# Designing a nanobody against a Rhizobium DUF2188 protein

The target is a DUF2188 domain-containing protein from Rhizobium.

Target sequence: MQYKEGVSFIAKREVFHSSPSQEGWKVTSGGKTISTHKTQAEAEGAATAAGRAAHNKGALAQAVLHRSDGTIREERTYGDDPRKTPG

Starting nanobody, numbered sequentially along its chain: EVQLVESGGGLVEAGGSLRLSCVASGLIFSLFDMAWFRQVPGQEREFVSHIRGSDGSTYYADSVKGRFTISRDNAKNAMYLQMNELKPDDTAVYYCAADFGVDSDYPSESNYAFWGQGTQVTVSS

All structures and effects on binding here are computed from a model's assessment of the interface, and none is measured.

## CDR3 and its partners

What does p.Phe100Leu do, where the binder's phenylalanine rests against target Phe16, Ser29 and Ile34?

Result: It is predicted to be tolerated, and the starting design remains the template, the best design so far. Leucine still meets target Phe16 and Ile34, suggesting that a ring is dispensable.

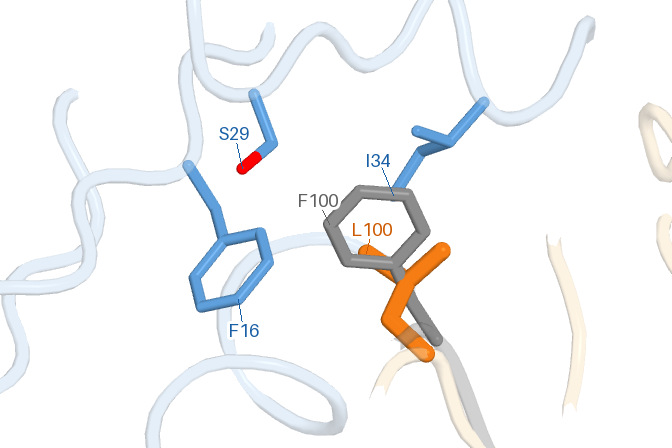
Binder p.Phe100Leu, old side chain gray and new orange, with target Phe16, Ser29 and Ile34 in blue. Only one of the repeated predictions is pictured each time, with dashes for its possible hydrogen bonds; a bond that most other predictions lack is treated as absent in the text.

Binder Asp99 forms a salt bridge with target Lys57. How does p.Asp99Ile fare?

Result: It scores far below the template, with no reliable binding pose. Isoleucine cannot pair with lysine's positive charge, which is the likely cost.

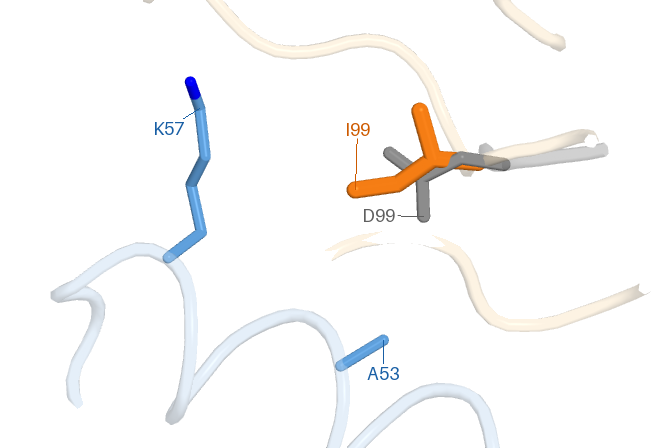
Binder p.Asp99Ile with target Ala53 and Lys57.

What follows from p.Ala113Leu, where the binder's alanine lies against Ala49 in the target's helix?

Result: The variant is predicted to bind much worse and cannot be placed with confidence. Two facing alanines allow a close approach that leucine probably obstructs.

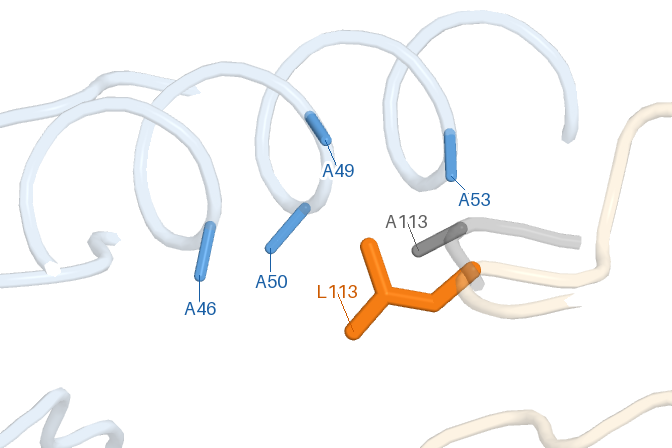
Binder p.Ala113Leu with target Ala46, Ala49, Ala50 and Ala53.

## CDR1 and the target's strand

Binder Leu27 only grazes target Ile34 and Ser35. What happens with p.Leu27Tyr?

Result: The replacement is predicted to be severely damaging, leaving the pose uncertain. Such light contacts do not explain this; leucine may help shape CDR1.

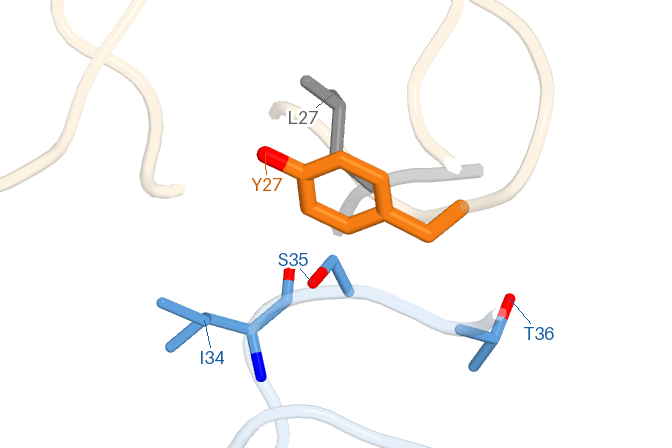
Binder p.Leu27Tyr, overlaid on the template's pose, with target Ile34, Ser35 and Thr36.

What about p.Ile28Thr + p.Ser104Asp? Binder Ile28 leans on target Ile34, their backbones hydrogen-bonded, while Ser104 in CDR3 brushes target Lys57.

Result: The pair ranks better and becomes the template. Thr28 keeps both interactions and adds a hydrogen bond to the backbone of target Thr33, although binder Leu31 loses its contact with target Ile34. Asp104 remains marginal. Threonine's hydroxyl may help, as may negative charge near the lysine, but the trial does not separate them.

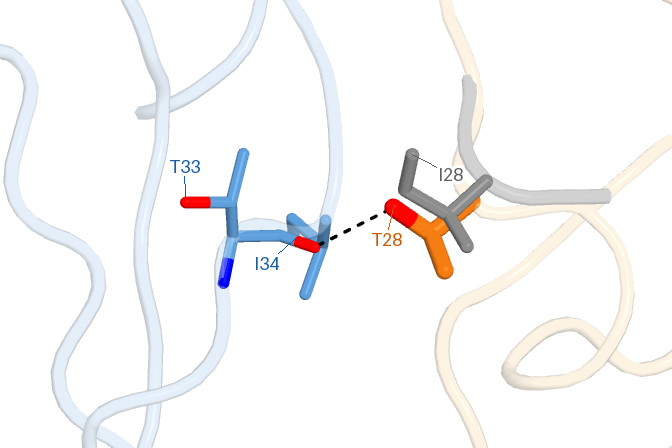
Binder p.Ile28Thr with target Thr33 and Ile34.

## The loops around the target's helix and strand

How does p.Asp99Phe affect the binder, given the aspartate's pairing with target Lys57?

Result: It ranks far worse, and no dependable pose emerges. An aromatic ring apparently cannot stand in for the carboxylate.

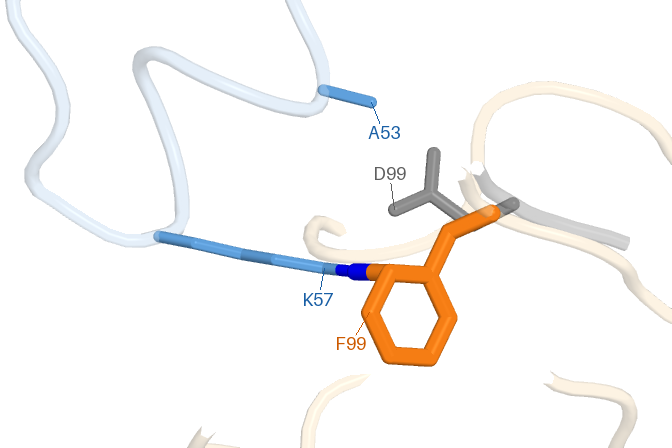
Binder p.Asp99Phe with target Ala53 and Lys57.

Binder Phe32 contacts target Ile34, and binder Asp99 pairs with target Lys57. What comes of p.Phe32Ser + p.Asp99Tyr?

Result: Predicted binding is much worse, with the pose unresolved. Losing the salt bridge could suffice, so the effect of serine is unknown.

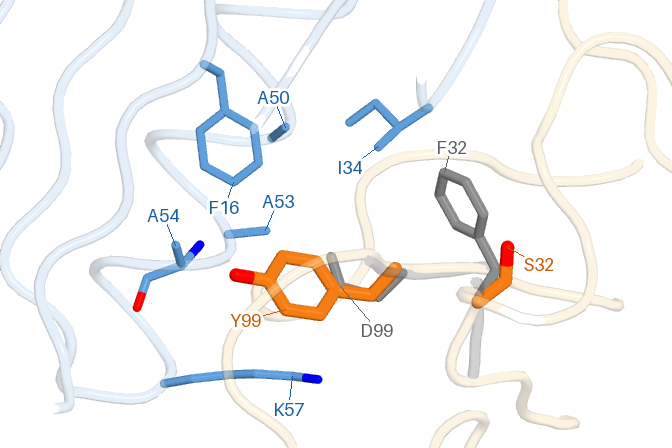
Binder p.Phe32Ser + p.Asp99Tyr with target residues including Phe16, Ile34 and Lys57.

What does p.Ser110Leu change, where the binder's serine touches target Asn56 and hydrogen-bonds to it through the backbone?

Result: It scores about level with the template and is not carried forward. Leucine keeps both contacts, probably because a backbone bond asks little of the side chain.

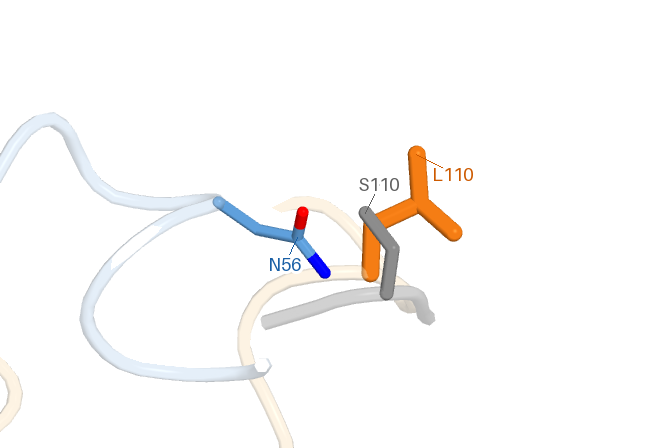
Binder p.Ser110Leu with target Asn56.

Binder Asp103 and Tyr112 make glancing contact with target Lys12 and Ala53, respectively. How does p.Asp103Tyr + p.Tyr112Asn do?

Result: The pair is predicted to be highly damaging and yields no trustworthy pose. The contacts offer little explanation; a changed CDR3 shape or the lost negative charge might contribute.

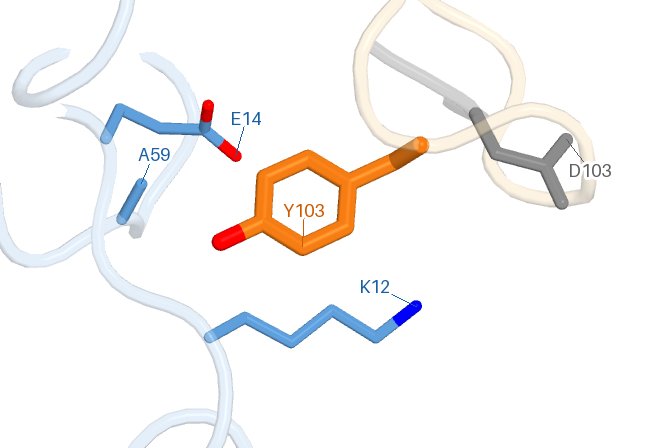
Binder p.Asp103Tyr with target Lys12, Glu14 and Ala59.

What is the effect of p.Asn111Val, where the binder's asparagine sits against target Lys57?

Result: It is predicted to be tolerated, and the template stays. Valine touches both Asn56 and Lys57 of the target, so an added contact need not bring a gain.

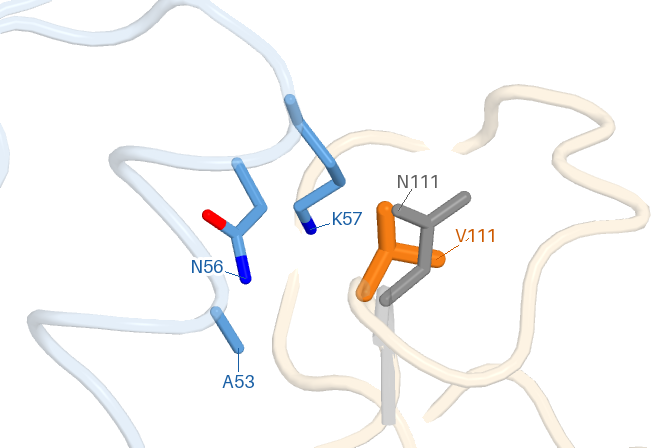
Binder p.Asn111Val with target Ala53, Asn56 and Lys57.

And p.Leu27His + p.Ser110Leu? Binder Leu27 skims target Ile34 and Ser35, while binder Ser110 touches target Asn56 and bonds to it through the backbone.

Result: This variant scores far below the template and has no reliable placement. Since p.Ser110Leu alone is tolerated on the same template, histidine is the likely cause, perhaps by unsettling CDR1.

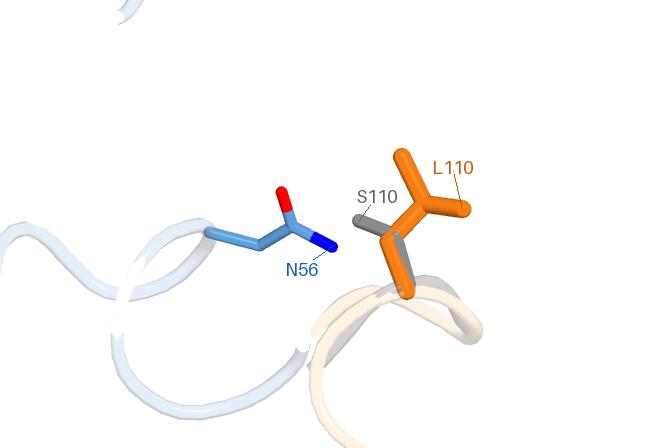
Binder p.Ser110Leu, overlaid on the template's pose, with target Asn56.

What happens when p.Asp99Lys reverses the binder's charge at the salt bridge with target Lys57?

Result: The variant is predicted to bind far worse, with an uncertain pose. Two lysines may repel, but uncharged replacements also fare badly, so the missing carboxylate is the simplest shared explanation.

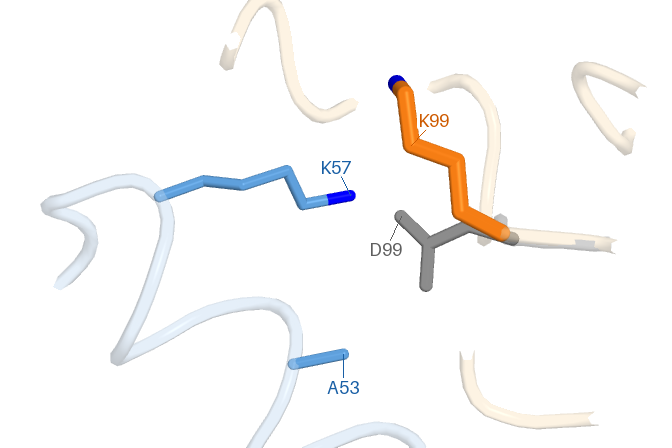
Binder p.Asp99Lys, overlaid on the template's pose, with target Ala53 and Lys57.

Binder Asn111 still lies against target Lys57. How does p.Asn111Tyr compare?

Result: It is predicted to be advantageous and joins the template. Tyrosine contacts target Asn56 and Lys57, as valine does, so the list of partners does not explain the gain. Its broad ring may cover them more fully.

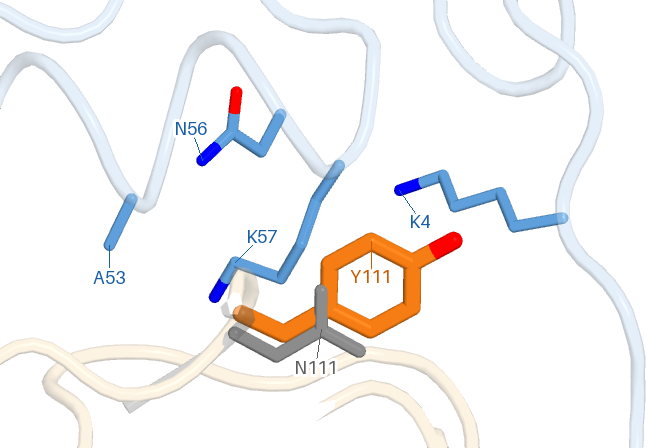
Binder p.Asn111Tyr with target Lys4, Ala53, Asn56 and Lys57.

What does p.Gly101Pro do, where the binder's glycine just reaches target Lys57?

Result: It ranks much worse, and the complex cannot be modelled confidently. Proline restricts the backbone and lacks an amide hydrogen, either of which could disturb this stretch of CDR3.

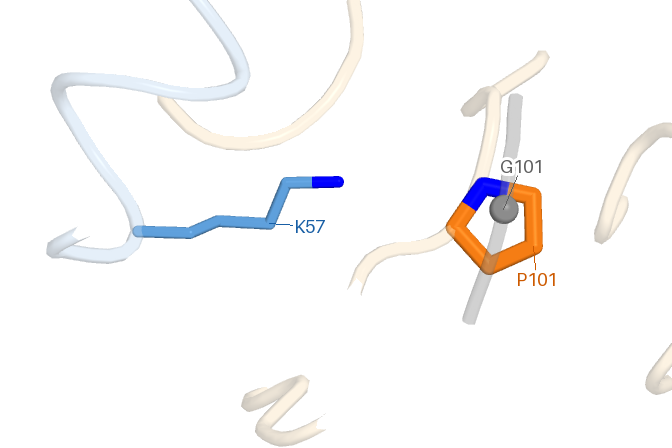
Binder p.Gly101Pro with target Lys57.

## The target's nonpolar surfaces and their borders

How does p.Phe100Leu fare on the current template, where binder Phe100 still meets target Phe16, Ser29 and Ile34?

Result: It scores above the template and is carried forward. Leucine retains target Phe16 and Ile34, and binder Leu31 regains its contact with the latter. The same replacement is neutral in the starting design, so its value seems to depend on the intervening changes.

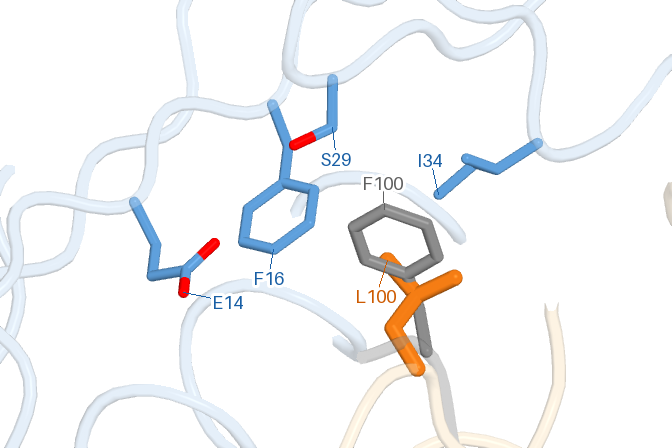
Binder p.Phe100Leu with target Glu14, Phe16, Ser29 and Ile34.

Binder Leu100 rests on target Phe16 and Ile34, and binder Val102 grazes target Lys57. What follows from p.Leu100Val + p.Val102Asp?

Result: The pair ranks about the same and is not adopted. Val100 keeps both nonpolar partners, while Asp102 has no lasting target contact. Binder Asp103 gains a salt bridge to target Lys57 as binder Gly101 loses a backbone hydrogen bond to it, changes that may cancel.

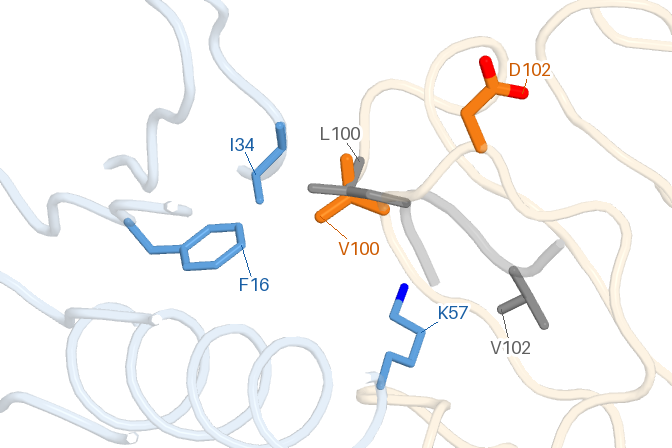
Binder p.Leu100Val + p.Val102Asp with target Phe16, Ile34 and Lys57.

What of p.Leu27Phe + p.Phe32Tyr, where binder Leu27 brushes target Ile34 and Ser35, and binder Phe32 presses against that isoleucine?

Result: Together they are predicted to be strongly damaging, with no convincing pose. This fits the other rings tried at binder position 27, though the added hydroxyl at 32 could also matter.

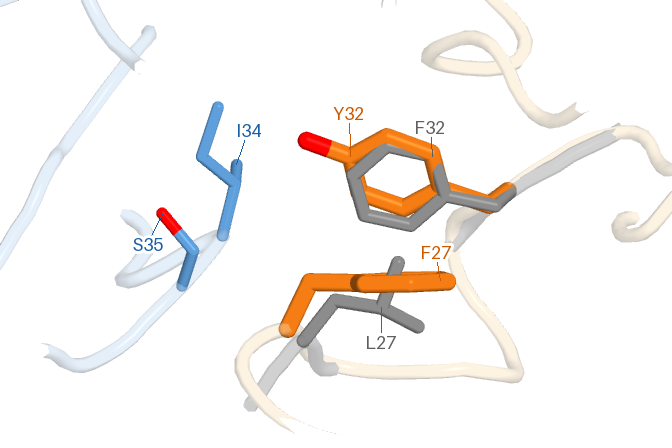
Binder p.Leu27Phe + p.Phe32Tyr, overlaid on the template's pose, with target Ile34 and Ser35.

Binder Tyr111 lies over target Asn56 and Lys57, now with a backbone hydrogen bond to the lysine, and binder Phe114 contacts target Ala46. How does p.Tyr111Leu + p.Phe114Tyr do?

Result: It scores far below the template, and its pose is unreliable. Losing the ring at 111 or placing a hydroxyl near the nonpolar helix face could be responsible; neither replacement is tested alone.

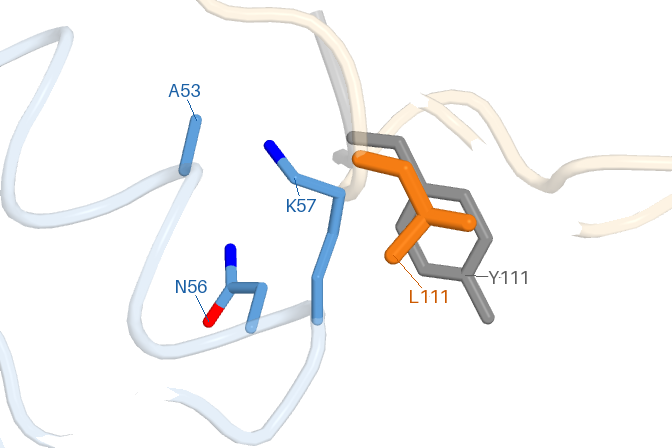
Binder p.Tyr111Leu with target Ala53, Asn56 and Lys57.

What does p.Leu27Trp do, where the binder's leucine lightly touches target Ile34 and Ser35?

Result: It is predicted to bind much worse, without a dependable pose. Every variant with a ring here fares similarly, suggesting that CDR1 needs leucine's shape to align with the target's strand.

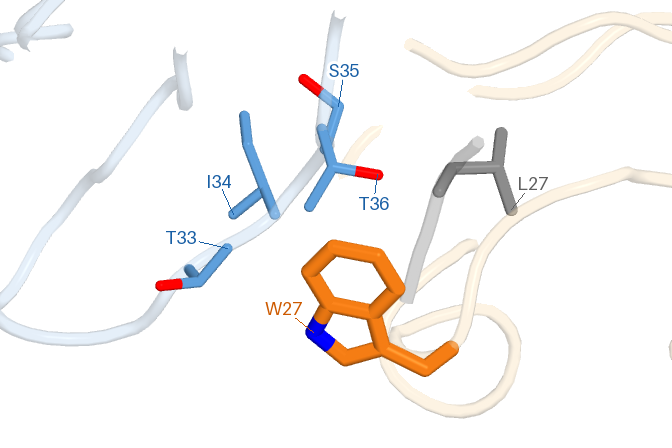
Binder p.Leu27Trp, overlaid on the template's pose, with target Thr33, Ile34, Ser35 and Thr36.

## The whole interface

The best design carries p.Ile28Thr + p.Phe100Leu + p.Ser104Asp + p.Asn111Tyr. It ranks far better than the start, and its predicted interface is moderately confident.

Final sequence: EVQLVESGGGLVEAGGSLRLSCVASGLTFSLFDMAWFRQVPGQEREFVSHIRGSDGSTYYADSVKGRFTISRDNAKNAMYLQMNELKPDDTAVYYCAADLGVDDDYPSESYYAFWGQGTQVTVSS

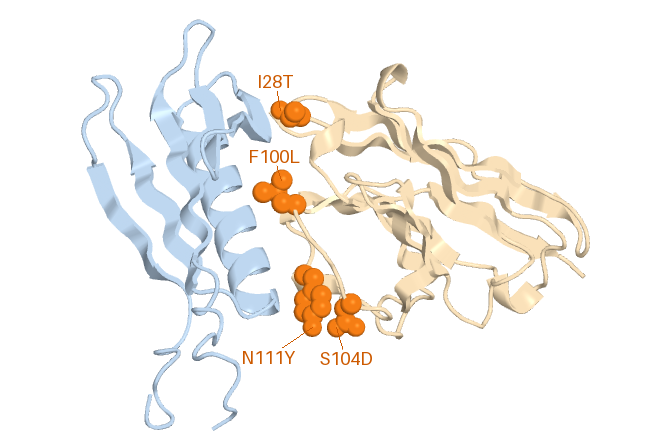
The final complex, target pale blue and binder pale orange, with side chains that differ from the start as orange spheres.

What does this target want from a binder?

Along the target's strand, the predictions favor backbone pairing: binder Glu1 and Gly26 with target Thr36, and binder Thr28 with target Ile34, plus the threonine's bond to target Thr33. Nonpolar binder Leu31, Phe32 and Leu100 gather around target Ile34, with Leu100 also reaching target Phe16.

Along the helix, they favor a negative binder Asp99 opposite target Lys57, an aromatic Tyr111 over target Asn56 and Lys57, a small Ala113 against target Ala49, and a nonpolar Phe114 on target Ala46. Binder position 110 bonds through its backbone and accepts serine or leucine.

In the binder, the predictions argue against removing the charge at 99, rings at 27, proline at 101 and bulk at 113. Changes at 32, 103, 112 and 114 deserve caution, though they appear only in damaging pairs and their separate effects are unknown.